Mutating a nanobody against a nuclear transport factor 2 family protein

The target was a nuclear transport factor 2 family protein from Actinomadura, with the sequence: MTADNKSIVQRALAELLQTGSVDALEPLLSDDFLHHRPDSTSKTKAEWLAAVQSALTPLAGMQVEIEHLLADGDHVVMHSRRRLPDGGPETAVIDIWRIDGGLIAECWETIEPAAQAAANLTWWEPVR

The starting binder, a nanobody numbered sequentially along its chain, was: EVQLVESGGGLVQAGGSLRLSCVASGITISKSITAWYRQPPGNERDWVATIFNKFESAADSVKGRFTVSRDNAKNTLYLQMNSLEPEDTATYYCWDNKGNIWGQGTLVTVSS

All structures and binding outcomes described here were predicted by computation, and none was measured.

The first step changed the binder's Phe52 to Tyr and Asn100 to Asp. In silico, affinity declined relative to the starting design. Phe52, in CDR2, had rested against the target's Gln10, Ile66 and Leu69, while Asn100, in CDR3, only grazed its Leu17. The variant could not be placed reliably. Either a hydroxyl in a largely nonpolar patch or a new charge near a leucine might have been responsible. Neither mutation was kept.

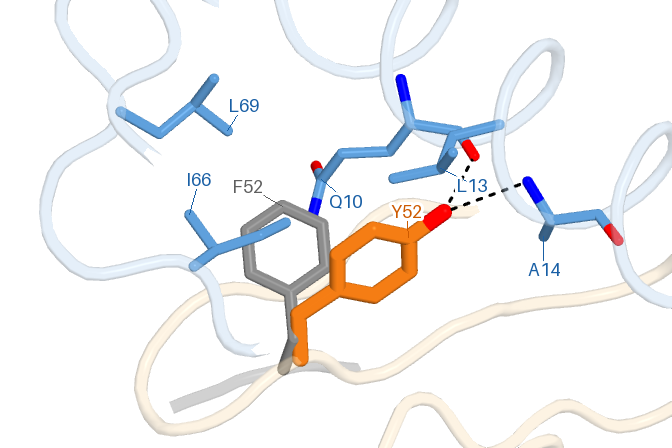
Phe52 to Tyr near target Gln10, Ile66 and Leu69, with the old side chain gray, the new one orange and target residues blue. Dashes in these pictures mark polar contacts in a single prediction; some don't hold up in repeat predictions, and the text doesn't count them.

The second step changed Trp95 to Asp, which would probably compromise binding. This CDR3 tryptophan had covered Ala14, Leu17 and Gln18 on a target helix, and without it no dependable complex emerged. A small, charged aspartate is presumably a poor substitute for a broad ring on such a surface. Trp95 stayed.

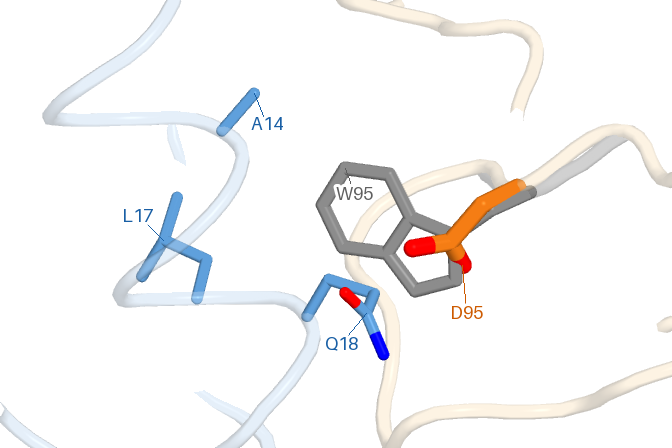
Trp95 to Asp, overlaid on the earlier design's pose, beside target Ala14, Leu17 and Gln18.

With Ser57 to Pro, predicted binding deteriorated. The CDR2 serine had touched the target's Ser7 and hydrogen-bonded to its Gln10. Proline has no hydroxyl and restricts the backbone, either of which could explain why the variant's position on the target was uncertain. The serine was retained.

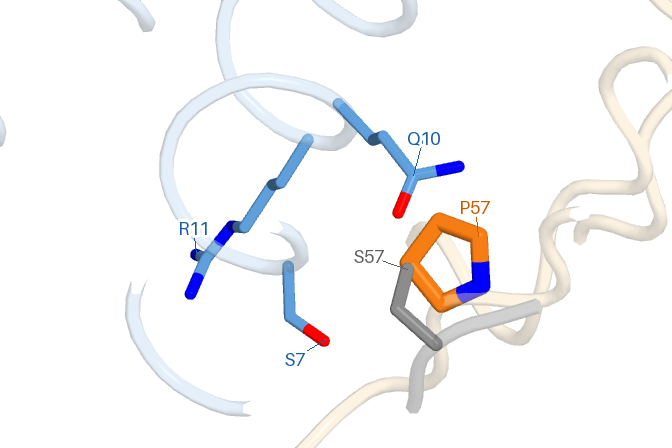
Ser57 to Pro beside target Ser7, Gln10 and Arg11.

Lys98 to Arg, compared with the starting design, was computed to be weaker. This CDR3 lysine had lain against the target's Gln63 and hydrogen-bonded to it through its own backbone. Arginine preserves both charge and backbone, yet gave no trustworthy pose. The contacts did not explain this, and the mutation was dropped.

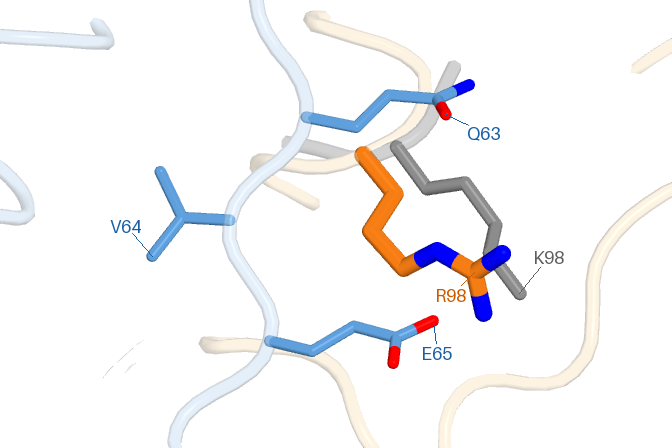
Lys98 to Arg beside target Gln63, Val64 and Glu65.

The binder with Ile33 to Phe and Lys98 to Ile was a weaker predicted hit. Ile33, in CDR1, had sat among the target's hydrophobic Leu13, Val64 and Ile66. The variant enlarged that side chain while removing the charge beside the target's Gln63, and its binding mode was unresolved. Since altering Lys98 alone had already been unfavorable, the phenylalanine could not be judged. Both were set aside.

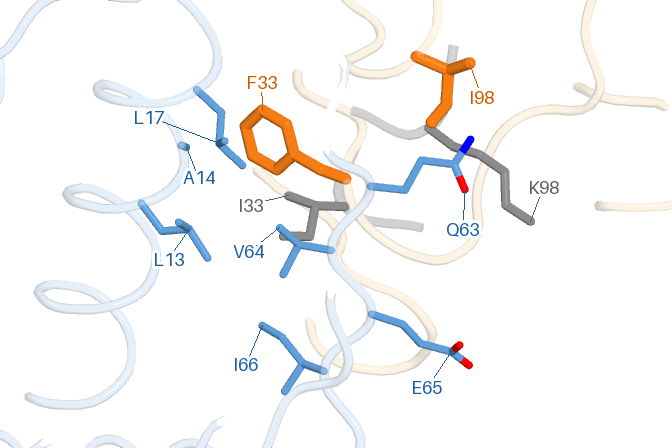
Ile33 to Phe and Lys98 to Ile, with target Leu13, Gln63, Val64 and Ile66.

The sixth step changed Phe55 to His, and affinity improved in silico. Histidine preserved this CDR2 position's contact with the target's Leu69, and its backbone now hydrogen-bonded to Gln10. Elsewhere, the binder's Lys31 gained a backbone-to-backbone hydrogen bond with target Ile66, and Lys98 a salt bridge with target Glu65. The smaller, more polar ring may have let the loops settle more closely. This variant became the current lead.

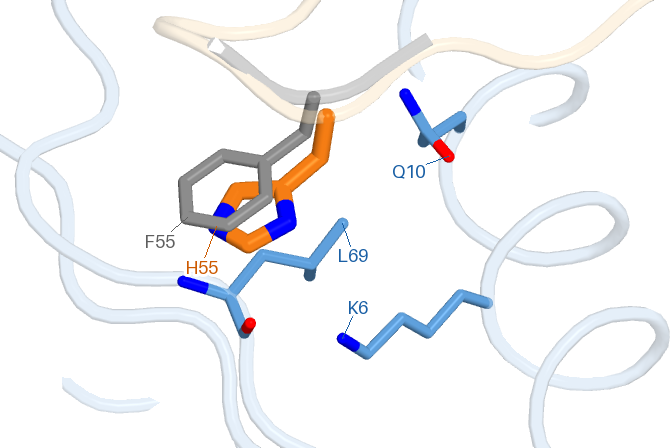
Phe55 to His near target Lys6, Gln10 and Leu69.

If Phe52 to Tyr and Lys98 to Leu were made in that lead, binding would probably be severely compromised. Phe52 had been touching the target's Gln10, Leu13 and Ile66, and leucine could not reproduce the salt bridge from Lys98 to target Glu65. No credible complex was found. Both positions had figured in earlier losses, so either could have contributed. The lead was unchanged.

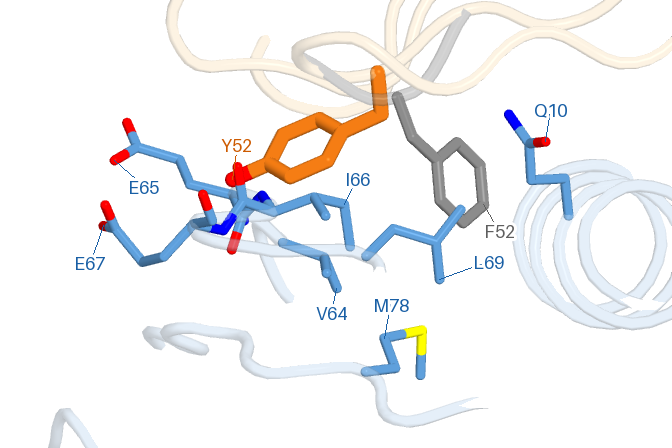
Phe52 to Tyr, overlaid on the earlier design's pose, near target Gln10, Glu65, Ile66 and Leu69.

The eighth step combined Ser32 to Gly, Ile33 to Phe and Phe52 to Asn, and predicted binding improved over the current lead. Phe33 reached the target's Leu17 in addition to Leu13, Ala14, Val64 and Ile66. Asn52 gave up contact with target Gln10 and Leu13 but hydrogen-bonded to the backbone of Val64 and Ile66. Gly32, like the serine, only brushed the target.

The binder's His55 also gained contact with target Ile66 and His68 and a hydrogen bond to the Glu67 backbone. Against this, Lys31 lost its bond to target Ile66 and a salt bridge to Glu67, and Tyr37 left target Gln18. Plausibly, one ring now filled the hydrophobic patch while an amide satisfied the neighboring strand's backbone, although no mutation was tested alone. All three were carried forward.

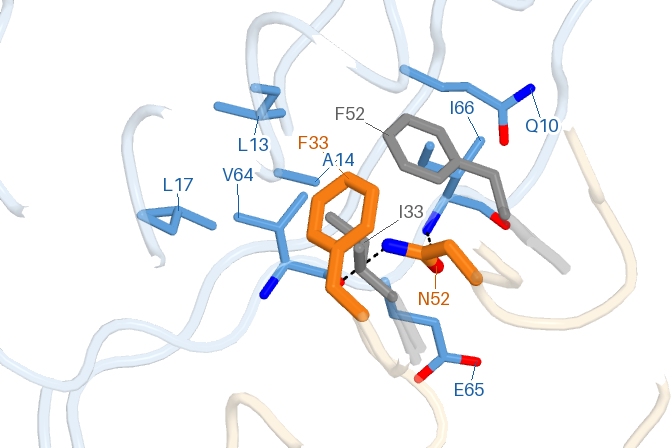
Ile33 to Phe and Phe52 to Asn, with target Leu13, Ala14, Leu17, Val64 and Ile66.

Gly32 to Ser with Ala58 to Pro was computed to be about equivalent to the current lead. The restored serine met the target's Gln63 and Val64, hydrogen-bonding to the latter's backbone, while Pro58, like alanine, merely skimmed target Ser7. The binder's Ser57 gained hydrogen bonds to Ser7, but His55 lost its bond to target Glu67. Gains and losses may have canceled, and the lead stood.

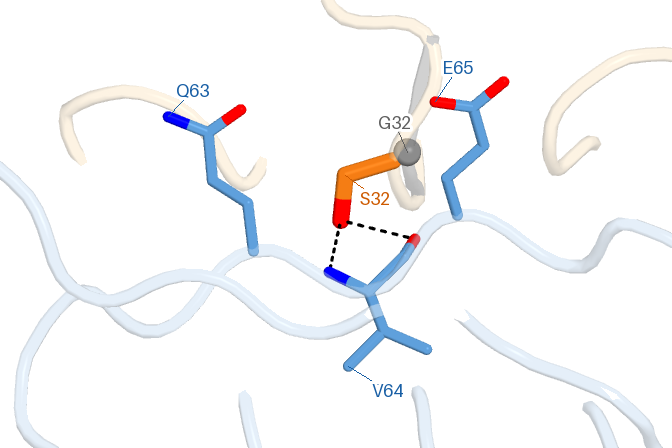
Gly32 to Ser beside target Gln63, Val64 and Glu65.

The binder with Phe33 to Leu and Asn52 to Ser was a weaker predicted hit than the current lead. Leucine held the target's Leu13 and Ala14 but lost Leu17, Val64 and Ile66. Serine bonded to the target backbone at Ile66 but no longer at Val64. New hydrogen bonds from the binder's His55, Ser57 and Asn97 apparently did not compensate for the shorter reach of both side chains. The pair was discarded.

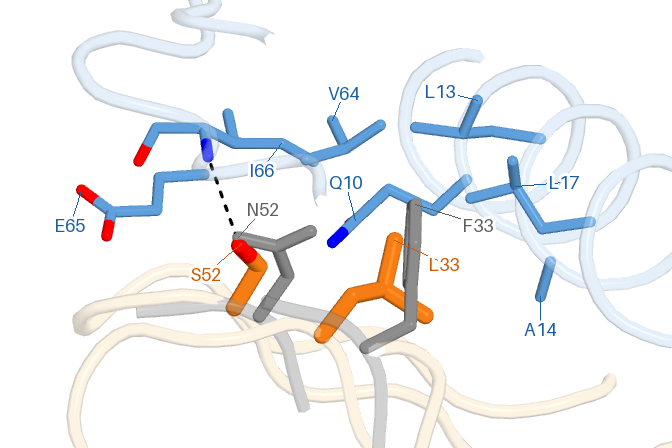
Phe33 to Leu and Asn52 to Ser, with target Leu13, Ala14, Leu17, Val64 and Ile66.

The eleventh step made Phe33 to Tyr, Asn52 to Gly and Asn97 to Asp, and affinity fell sharply in silico. The variant had no well-defined position on the target. It added a hydroxyl at the hydrophobic patch, removed the amide that bonded to the strand, and put a charge where Asn97, in CDR3, had touched target Leu17. Any of these could have been costly, and none was kept.

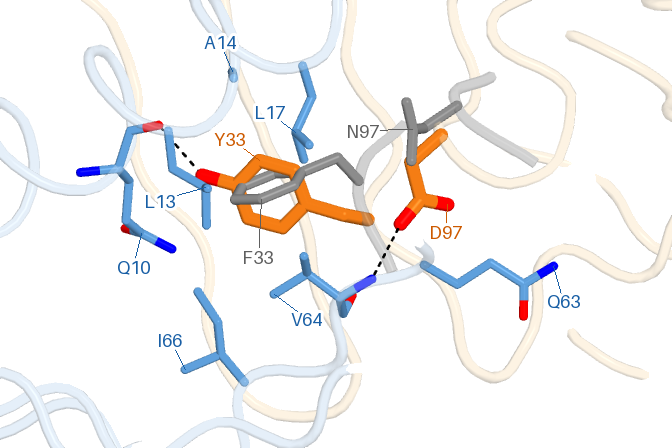
Phe33 to Tyr and Asn97 to Asp, with target Leu13, Leu17, Val64 and Ile66.

Making Phe33 to Leu and Asn97 to Asp would probably compromise binding greatly. Leu33 touched only the target's Ala14 and Leu17, and Asp97 left Leu17 for glancing contact with Gln63 and Val64. The binder's Tyr37 and His55 regained contacts with target Gln18 and Gln10, respectively. The large loss suggested that an underfilled patch, an acid at its rim, or both outweighed these gains. The current lead remained.

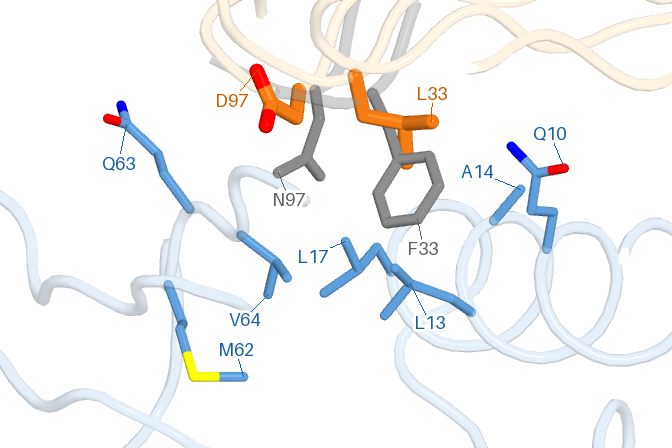
Phe33 to Leu and Asn97 to Asp, with target Ala14, Leu17, Gln63 and Val64.

With Thr34 to Ser in CDR1 and Gly99 to Glu in CDR3, predicted binding improved over the current lead. Neither position contacted the target consistently, before or after, but the binder's Asn100 gained a hydrogen bond to the backbone of target Gln18. The effect was probably indirect, perhaps through the shape of CDR3, and could not be assigned to either mutation. Both entered the lead.

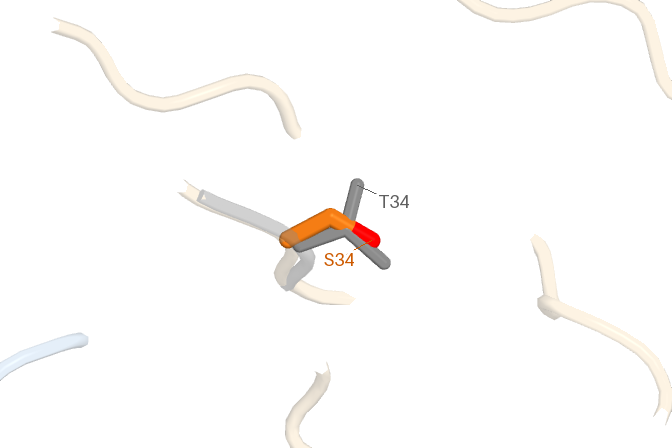
Thr34 to Ser, with no target residue near enough to be shown.

Gly32 to Ile with Ser57 to Asp was computed to be much weaker than the current lead. Ile32 leaned on the target's Gln63, and Asp57 added a hydrogen bond to its Ser7, while the binder's Ser30 lost its hydrogen bond to Gln63. A bulky residue may have disturbed CDR1, although the contacts did not account for so large a drop. Neither mutation was adopted.

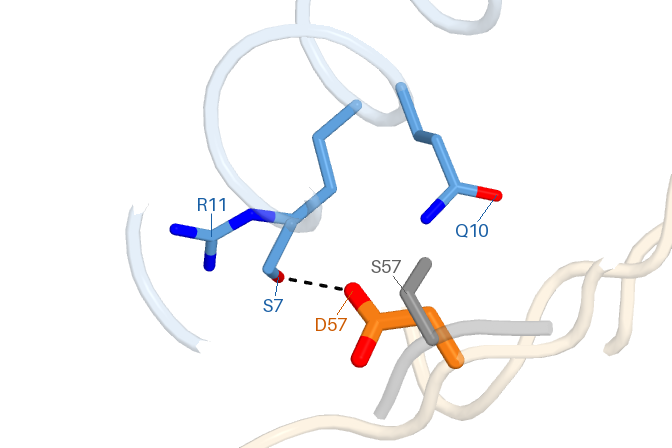
Ser57 to Asp beside target Ser7, Gln10 and Arg11.

The binder with Asn52 to Tyr and Ala58 to Gly was a far weaker predicted hit, and it could not be docked convincingly. Ala58 had scarcely reached the target's Ser7, whereas Asn52 had bonded to the backbone of its Val64 and Ile66. The tyrosine was thus the likelier cause, though a more flexible CDR2 could have contributed. The lead was retained.

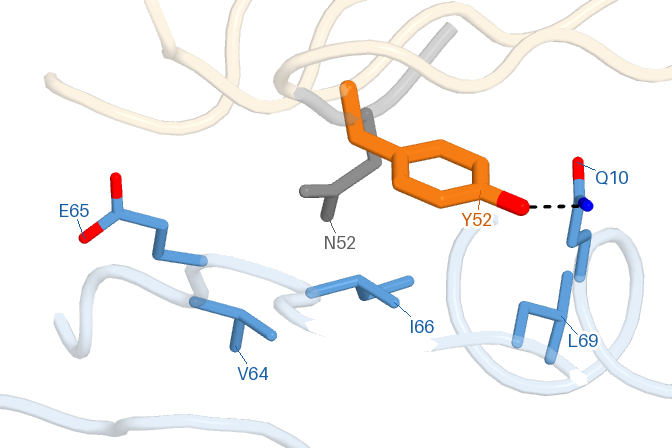
Asn52 to Tyr near target Val64, Glu65 and Ile66.

The sixteenth step changed Lys31 to Asn and Ala58 to Tyr, and affinity improved over the current lead in silico. Asn31, in CDR1, lay against the target's Glu65 as the lysine had, and Tyr58 still only grazed target Ser7. The contacts offered no explanation for the gain. Both mutations were kept.

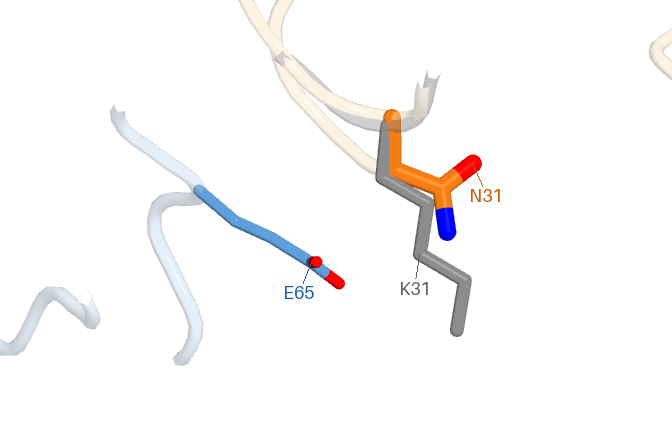
Lys31 to Asn beside target Glu65.

This variant was the best overall, with a confidently modelled interface and far better predicted binding than the start. It carried Asn31, Gly32, Phe33, Ser34, Asn52, His55, Tyr58 and Glu99, and its sequence was: EVQLVESGGGLVQAGGSLRLSCVASGITISNGFSAWYRQPPGNERDWVATINNKHESYADSVKGRFTVSRDNAKNTLYLQMNSLEPEDTATYYCWDNKENIWGQGTLVTVSS

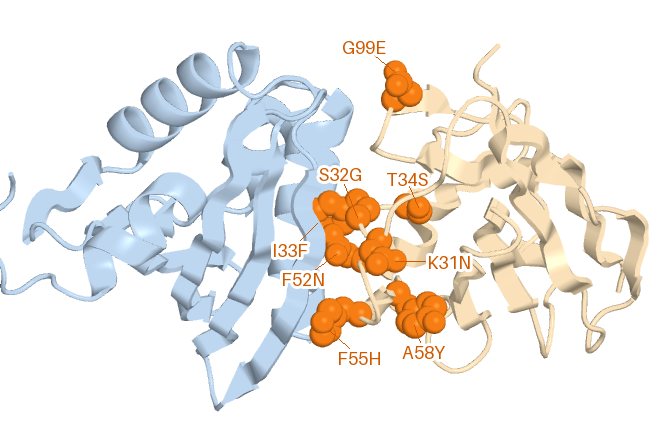
The final complex, with the target pale blue, the binder pale orange and side chains that differ from the start as orange spheres.

The predictions favored a binder that covered the hydrophobic patch of target Leu13, Ala14, Leu17, Val64 and Ile66 while hydrogen-bonding to the adjacent strand's backbone. In the binder, this meant phenylalanine at 33 together with asparagine at 52, and histidine at 55 to reach target Ile66 through Leu69. They also favored keeping Trp95 against the target's helix, Lys98 by its Gln63 and Ser57 by its Ser7. Framework residues Tyr37, Trp47 and Trp102 supplied further helix contacts but were never varied.

The predictions disfavored aspartate at 95, proline at 57 and even arginine at 98. Other warnings were less certain because they came from combined mutations: leucine or tyrosine at 33, tyrosine, serine or glycine at 52, aspartate at 57, 97 or 100, isoleucine at 32, glycine at 58, and aliphatic residues at 98.